Side-chain replacements in a nanobody designed against Cas2

The target was the CRISPR-associated protein Cas2, which works with Cas1 to add new spacers to CRISPR arrays. The site addressed by the binder, a nanobody (VHH), consisted of helical surfaces, their adjoining loops and the N-terminus of the chain.

Target sequence: MKMNTILISYDLRAPGKDYPKLKSHLESYGNWAKPLESVWLIRTALTAVQVRDAAKNNVDQNDKIFAVDITSKESAWNNLSNDVSQWIQSNWK

Starting nanobody sequence: DVQLVESGGGLVQPGGSLRLSCAASGDASRIGLTGWYRQAPGKQRELVATIFKFGTTMYADSVKGRFTISRDNAKNTVYLQMNSLRPEDTAVYYCNAYRATSDGPSGEYWGQGTLVTVSS

In silico complex, binder last:
């Protein structure tokens, strides 16, 4: 089965209002890492378009969402937690 | 731990309908994303439909307009209504679920599969 690693990032105009639902939605994928405060990595059979479309239903119409399929692309990081680093090493290709 | 049990597969003529069920038992309170996949002989398993925690649904292009995924939270059961069935829908259909987690590695769960055969 083909699995993708999708990076999704957002800029929420009212994060206190919108973030709890968006957070719960993203957690529901069940296989994810959160390397930065507004950046999630999702391991899923869905495409970047599908990930963006589903996230859009959980935010305000003025909120910004960006999603990209980064499967098997070169990555590098600094000062991420051990859990996130191990996740990336295990869920990239 | 979560256990998934599919039911509802069988033999049906082209143009017919079937409804698949996926009942979750065990520690089902934390199930998040749930979906249906299928695998035809000699093919890779492919996504058919998925339903998110808050009700958003997604479908493979090949089944849009013919299949509907739905959920009954009281019964911890997800359904796939398959209408206008075609021979190319013949496959073993698998229920899949992920554990929604805020802490650490997630669980991925699969049922044993139910065979759907669409043939004259």
């Amino acid at each position: 089965m083909k699995m993708n690693t999708i990076l999704i990032s957002y800029d929420l105009r009212a994060p206190g209002k919108d973030y709890p639902k968006l957070k719960s939605h993203l957690e529901s994928y069940g296989n994810w890492a959160k390397p930065l405060e507004s950046v999630w990595l999702i391991r899923t059979a869905l495409t970047a378009v599908q990930v963006r479309d589903a996230a859009k239903n959980n935010v305000d119409q003025n909120d910004k969402i960006f999603a990209v399929d980064i499967t098997s692309k070169e990555s590098a990081w600094n000062n991420l937690s051990n859990d996130v680093s191990q996740w990336i090493q295990s869920n990239w290709k | 731990d979560v256990q998934l049990v599919e039911s509802g597969g069988g033999l049906v003529q082209p143009g017919g309908s079937l409804r698949l069920s996926c009942a979750a038992s065990g520690d089902a309170s934390r199930i998040g994303l749930t979906g249906w996949y299928r695998q035809a002989p000699g093919k890779q398993r492919e996504l058919v439909a998925t339903i998110f925690k808050f009700g958003t649904t997604m479908y493979a292009d090949s089944v849009k307009g013919r299949f509907t995924i739905s959920r009954d939270n009281a019964k911890n059961t997800v359904y796939l209504q398959m209408n206008s069935l075609r021979p190319e829908d013949t496959a073993v259909y698998y229920c899949n679920a992920y554990r929604a987690t805020s802490d650490g590695p997630s669980g991925e769960y699969w049922g044993q599969g139910t065979l759907v055969t669409v043939s004259s």

All structures and changes in binding described here were predicted by a structural model, and none was measured. Residues are numbered sequentially along each chain, not by an antibody convention. Each trial made its replacements in the best design so far, called the template, and was judged against it.

In the starting model, the second complementarity-determining region (CDR2) lay against the target helices bearing H25 and A54. CDR1 and CDR3 made backbone hydrogen bonds to target S28 and W32, respectively, while framework residues covered target M1, A45 and L46.

The first trial was T56I/P105R. In CDR2, T56 had rested on target A54 and hydrogen-bonded to N57, whereas P105 in CDR3 had no lasting contact. Predicted affinity was higher, and both replacements were carried forward. I56 packed against target A54 and N57. R105 formed a salt bridge with target D83, lay against W87 and hydrogen-bonded to the W32 backbone, while the backbones of binder G104 and S106 paired with those of target W32 and G30. Exchanging a rigid proline for a long, charged side chain plausibly let CDR3 dock, although this trial could not divide the credit.

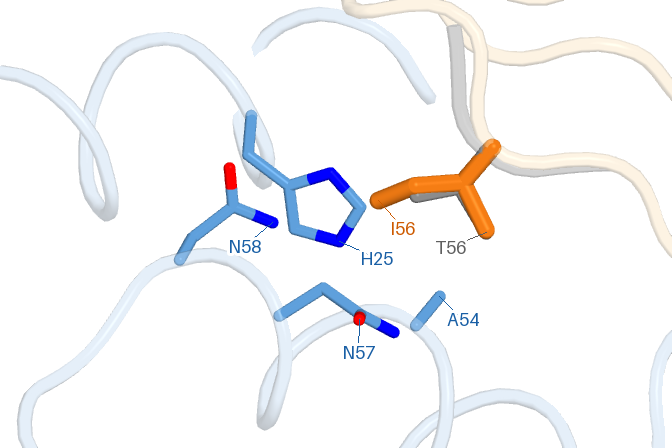
T56I, with the old side chain in gray, the new one in orange, and target H25, A54, N57 and N58 in blue. Only one of the repeated predictions is pictured each time, with dashes for its possible hydrogen bonds; the description keeps to bonds found in a majority of the models.

Trial 2 tested I56L/A100N. I56 had packed against target A54 and N57, and A100 in CDR3 had only grazed target E27 and S28. The pair was predicted to weaken binding. L56 kept the same partners and N100 met target S28, but R105 lost its salt bridge and S106 its backbone pairing with target G30. Disturbance of CDR3 may have outweighed the added packing, though either replacement could have been responsible.

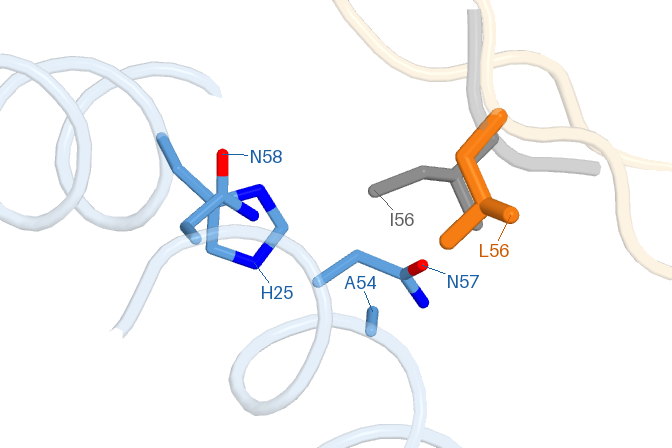
I56L beside target H25, A54, N57 and N58.

In trial 3, K53Y/I56T altered two CDR2 residues. K53 had hydrogen-bonded to target S24 and leaned on S28, while I56 had covered target A54 and N57. Predicted binding was much weaker. Y53 found no stable partner, T56 retained only target A54, and binder F54 came away from target K21, S24 and H25. A bulky ring in place of flexible lysine may have unsettled the loop, but its effect was not separated from that of the threonine.

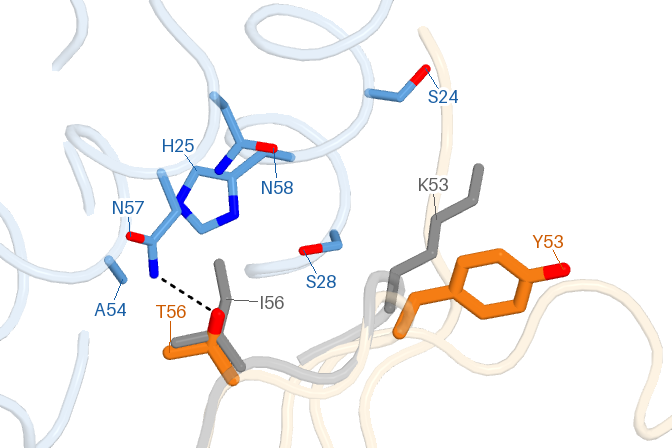
K53Y/I56T with target S24, H25, S28, A54, N57 and N58.

Trial 4, D103V, replaced a CDR3 aspartate that had only brushed target W32. The change was expected to hurt binding. Valine made similarly little contact, yet R105 lost its interactions with target W32, D83 and W87. Aspartate suits turns better than a β-branched residue does, so D103 probably helped to shape the loop that presented the arginine.

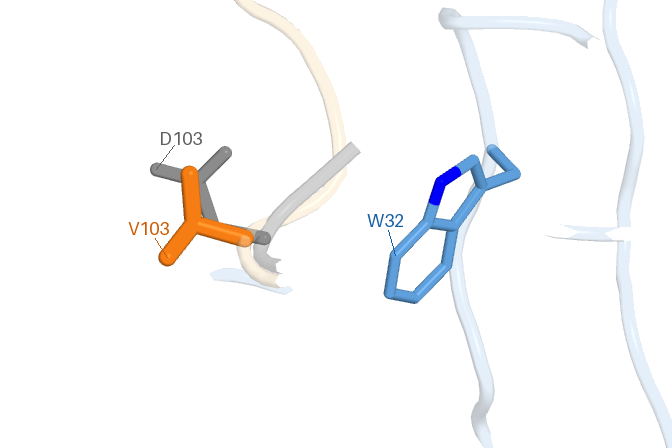
D103V next to target W32.

M58E, in trial 5, changed a CDR2 methionine that had lain across target Q50, D53 and A54. Predicted affinity was far lower. The nanobody shifted on the target, leaving E58 in marginal contact with target A45 and L46. CDR3 gained contacts, but framework Y37 left target M1 and A45, and L33 in CDR1 lost its backbone bond to target S28. A carboxylate was probably ill suited to a site that took a nonpolar chain and included the acidic target D53.

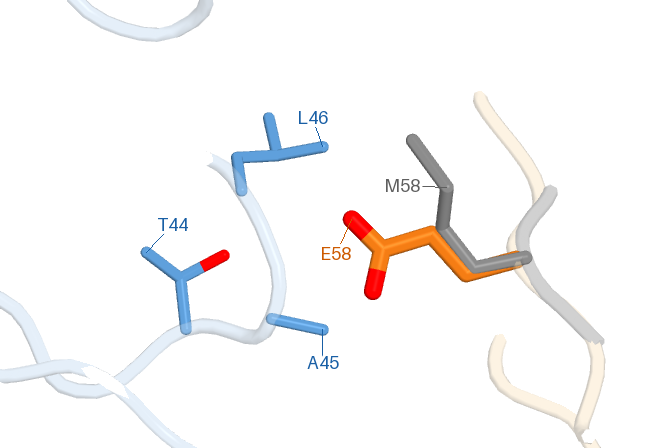
M58E near target T44, A45 and L46, with the old binder superimposed on the new pose.

Trial 6 made the replacement F54E in CDR2, where the phenyl ring had rested against target K21, S24 and H25. It was predicted to strengthen binding and entered the template. E54 still packed against target H25 and now hydrogen-bonded to both H25 and N58. Framework R45 regained contact with target M1, although K53 let go of target S24 and S28. This polar patch apparently suited a hydrogen-bond acceptor better than an aromatic ring.

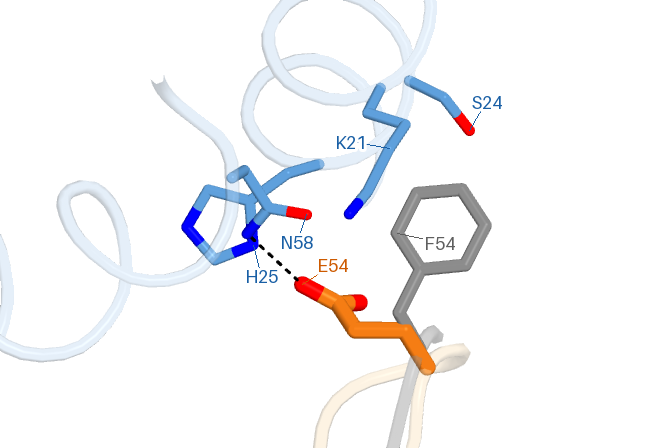
F54E among target K21, S24, H25 and N58.

Trial 7 examined G32Q, at a CDR1 glycine that had scarcely touched target S28. Binding was predicted to be much weaker. Glutamine made no persistent contact, and both the backbone bond from L33 to target S28 and the R105 salt bridge disappeared. The loop may have needed glycine's small size or backbone freedom at this position.

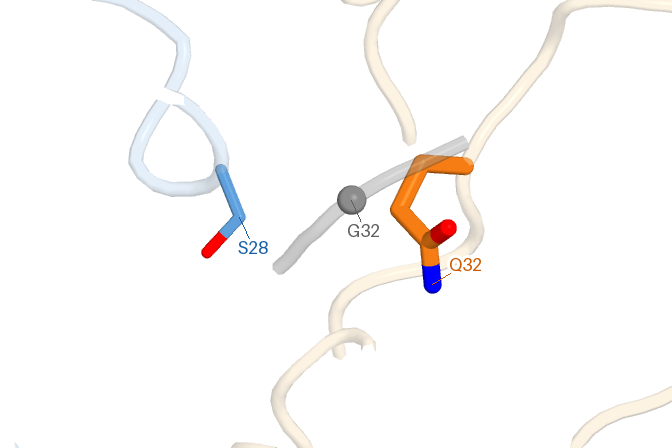
G32Q beside target S28.

In trial 8, Y98I replaced a CDR3 tyrosine that had packed against target Y29 and G30. Predicted binding was stronger, and the variant became the template. I98 itself only skimmed target S28, Y29 and G30. However, F52 now reached target S28, and K53 hydrogen-bonded to both the side chain and backbone of target S24, while L33 gave up its hold on target S28 and Y29. Removing the large ring may have allowed CDR2 to seat more closely, an indirect benefit that came at the expense of CDR1.

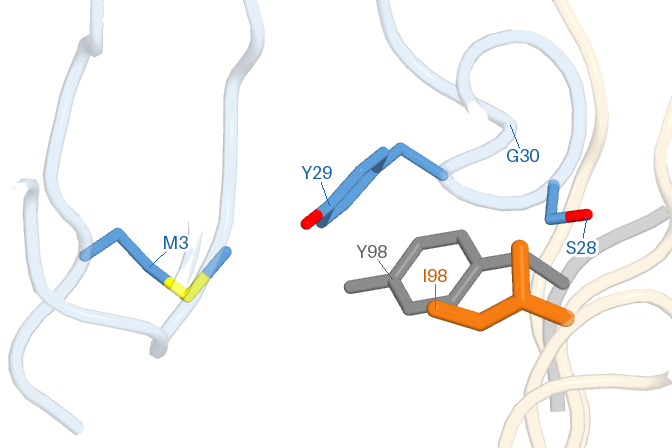
Y98I with target M3, S28, Y29 and G30.

Trial 9 was F52S. This CDR2 phenylalanine had sat among target H25, S28, Y29, L46 and A54. The replacement was predicted to weaken binding greatly, and the nanobody could no longer be placed on the target with confidence. New contacts could therefore not be assigned, but a small polar serine presumably left this largely hydrophobic pocket unfilled.

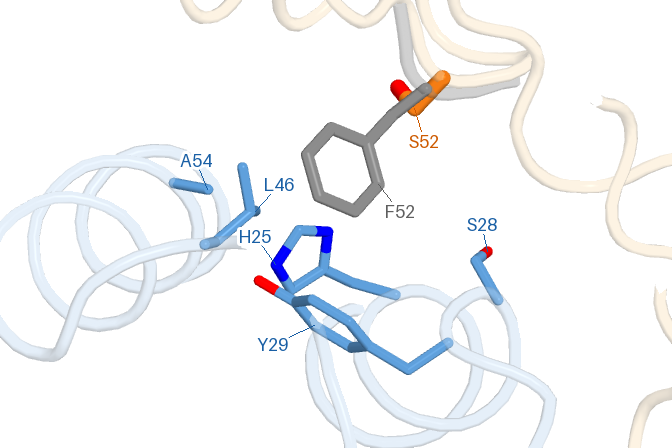
F52S, with the variant laid onto the earlier pose, among target H25, S28, Y29, L46 and A54.

Trial 10, G32N, returned to the CDR1 glycine at the fringe of target S28. Predicted affinity was lower. Asparagine added no firm contact, while F52 lost target S28 and K53 its hydrogen bonds to target S24. Together with the glutamine result, this suggested that a side chain here disturbed the seating of the loops and offered little in return.

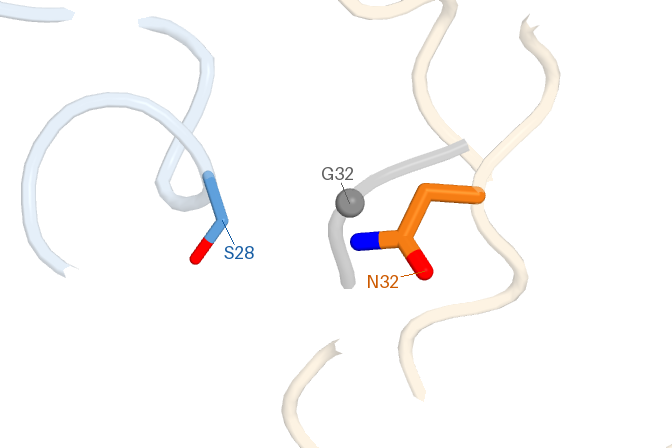
G32N near target S28, with the old binder superimposed on the new pose.

Trial 11 combined two replacements as F52I/R99I. F52 had occupied the pocket around target Y29 and L46, and R99 in CDR3 had made only glancing contact with target G30. The combination was expected to hurt binding severely, and no reliable arrangement of the complex emerged. Given the serine result, loss of the aromatic ring was the likelier cause, although R99I was never tested alone.

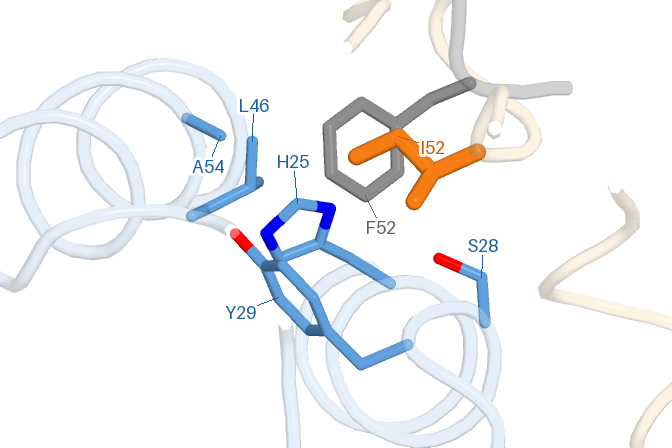
F52I with target H25, S28, Y29, L46 and A54.

In trial 12, I56T alone restored the starting residue where isoleucine had covered target A54 and N57. Predicted binding was weaker. Threonine touched only target A54, and hydrogen bonds from K53 and S106 to the target backbone at S24 and G30 were lost. This isolated a contribution from I56, probably through its larger nonpolar surface against the helix.

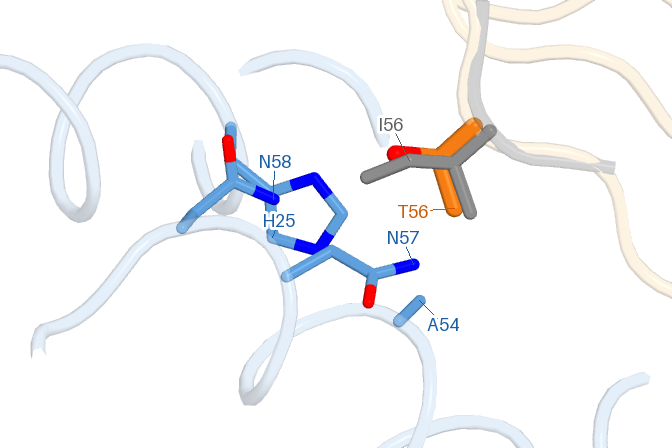
I56T beside target H25, A54, N57 and N58.

Trial 13 introduced F52W at the ring enclosed by target H25, S28, Y29, L46 and A54. The variant had lower predicted affinity. Tryptophan kept all these partners except S28, and L33 regained target Y29, but K53 lost its bond to the target S24 backbone. A larger aromatic residue thus seemed to preserve the binding mode, as serine had not, while fitting less well than phenylalanine.

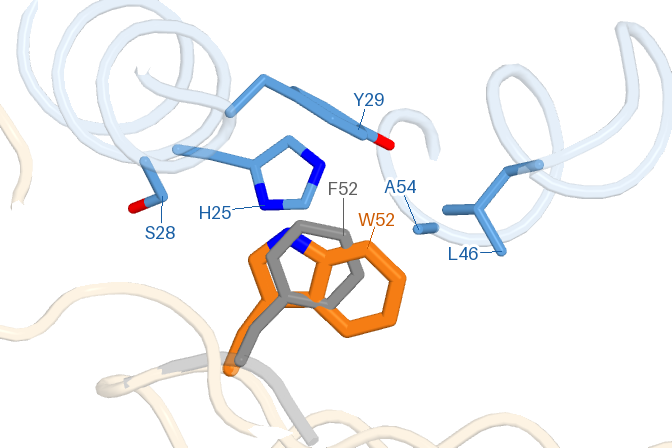
F52W among target H25, S28, Y29, L46 and A54.

E54Q, in trial 14, exchanged the glutamate that had hydrogen-bonded to target H25 and N58 for its neutral amide. This was predicted to weaken binding. Q54 still lay against target H25 but bonded to S28 instead, and K53 and S106 lost bonds to the target backbone. Since the two side chains are similar in size, the preference probably reflected the charge of glutamate or its ability to accept hydrogen bonds at both oxygens.

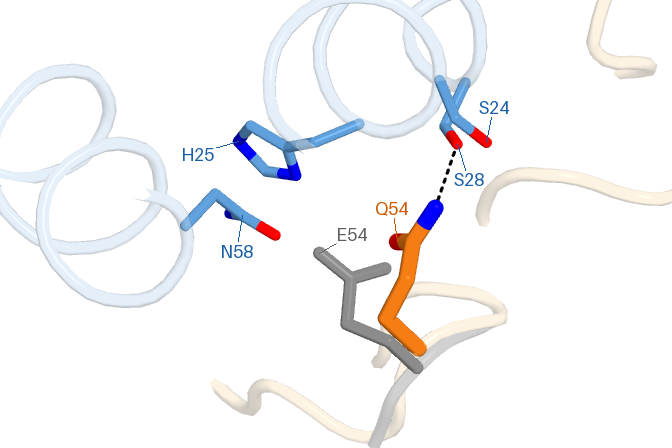
E54Q with target S24, H25, S28 and N58.

Trial 15 tested L33H/R105P. L33 had by now only light contact with target S28 and Y29, whereas R105 had engaged target W32, D83 and W87. Predicted affinity was much lower. H33 packed against target Y29 and T101 gained backbone hydrogen bonds to target E27 and W32, but proline held no steady contact and G104 lost its pairing with target W32. Removal of the arginine was a plausible cause, although a cost from histidine could not be excluded.

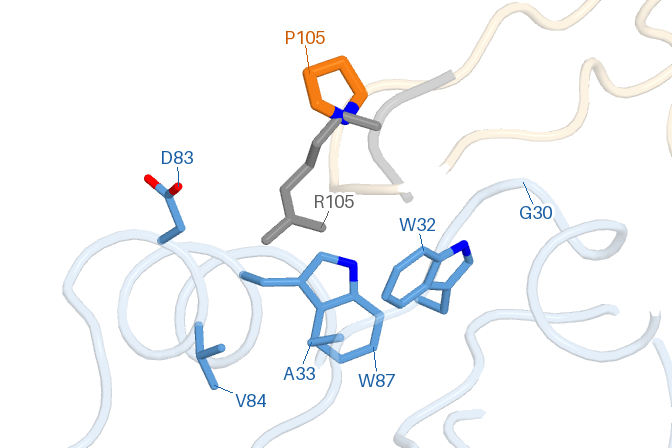
R105P near target G30, W32, A33, D83, V84 and W87.

In trial 16, G104A added a methyl group to the CDR3 glycine whose backbone had paired with that of target W32. The replacement was expected to hurt binding. Alanine kept the bond and also packed against the tryptophan, but R105 lost its interactions with target W32, D83 and W87. Even this small side chain apparently displaced the adjacent arginine, at a cost greater than the local gain.

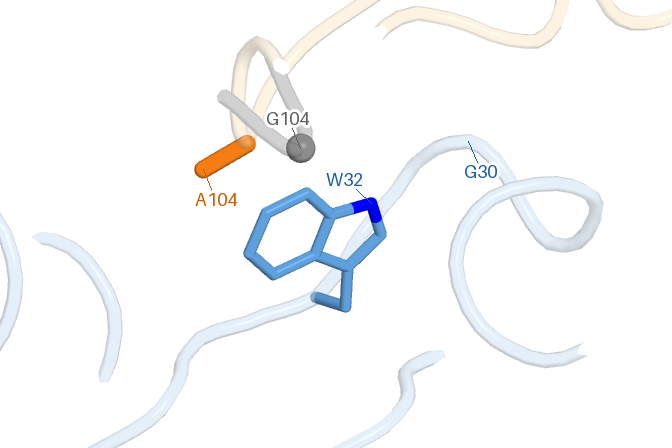
G104A beside target G30 and W32.

Trial 17, I56V/G104R, changed the isoleucine lying on target A54 and N57 together with the glycine paired to target W32. Binding was predicted to be weaker. Valine retained the same partners. R104 packed against target W32 and D83 but lacked the backbone pairing, and R105 lost its own bond to the target W32 backbone. The result was consistent with a need for glycine at binder position 104, though the shorter valine may also have contributed.

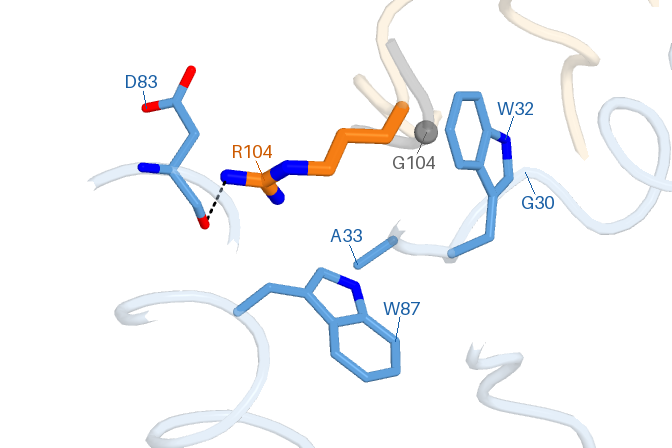
G104R with target G30, W32, A33, D83 and W87.

Trial 18 was L33E/R105T, replacing the leucine that had skirted target S28 and Y29 and the arginine held by target W32, D83 and W87. Predicted binding was far weaker. In a shifted pose, E33 packed against target Y29 and hydrogen-bonded to T44 and the G30 backbone, while T105 merely grazed target N31, S90 and N91. K53 also lost its bonds to target S24. A short, uncharged threonine probably could not anchor CDR3 as arginine had, but the buried charge of a glutamate could also have driven the shift.

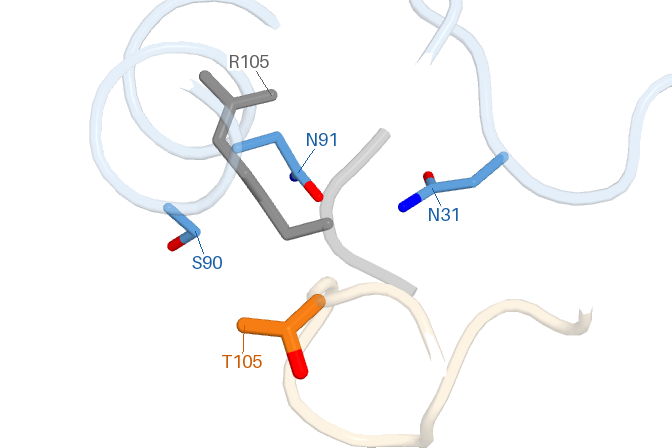
R105T near target N31, S90 and N91, with the old binder superimposed on the new pose.

The best design overall was the template established in trial 8, which carried F54E/T56I/Y98I/P105R. Its predicted binding was far stronger than that of the starting nanobody, and its interface was modelled with confidence.

Final nanobody sequence: DVQLVESGGGLVQPGGSLRLSCAASGDASRIGLTGWYRQAPGKQRELVATIFKEGITMYADSVKGRFTISRDNAKNTVYLQMNSLRPEDTAVYYCNAIRATSDGRSGEYWGQGTLVTVSS

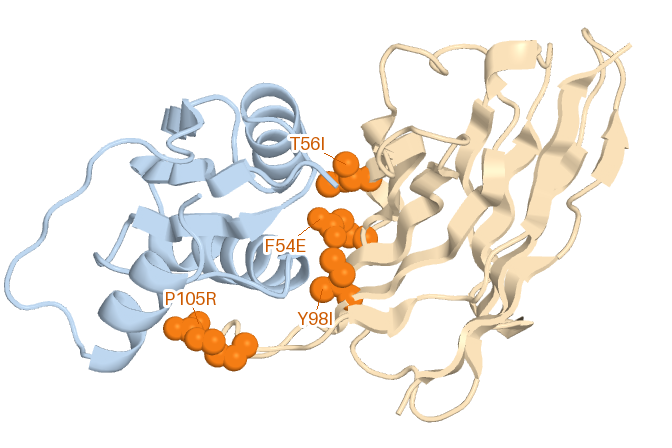
The whole final complex, with Cas2 in pale blue, the nanobody in pale orange and the side chains that differ from the start as orange spheres.

Taken together, the predictions favored an interface carried by CDR2 and CDR3. In CDR2, they favored phenylalanine at position 52 for the pocket around target Y29 and L46, glutamate at 54 for target H25 and N58, and nonpolar isoleucine and methionine at 56 and 58 along the target helix from Q50 to N57. K53 supplied hydrogen bonds to target S24. In CDR3, they favored arginine at 105, reaching target D83 and W87, with the flanking backbone paired to target G30 and W32, although neither K53 nor R105 was replaced alone. Framework Y37, R45, L47 and W110 covered the patch formed by target M1 and A45 and were not varied.

Residues with little side-chain contact also mattered, probably by positioning the loops: the predictions preferred glycine at binder positions 32 and 104, aspartate at 103 and isoleucine over tyrosine at 98. They disfavored removing or enlarging the ring at 52, neutralizing 54, placing an acid at 58, and gaining a local contact at the price of dislodging R105.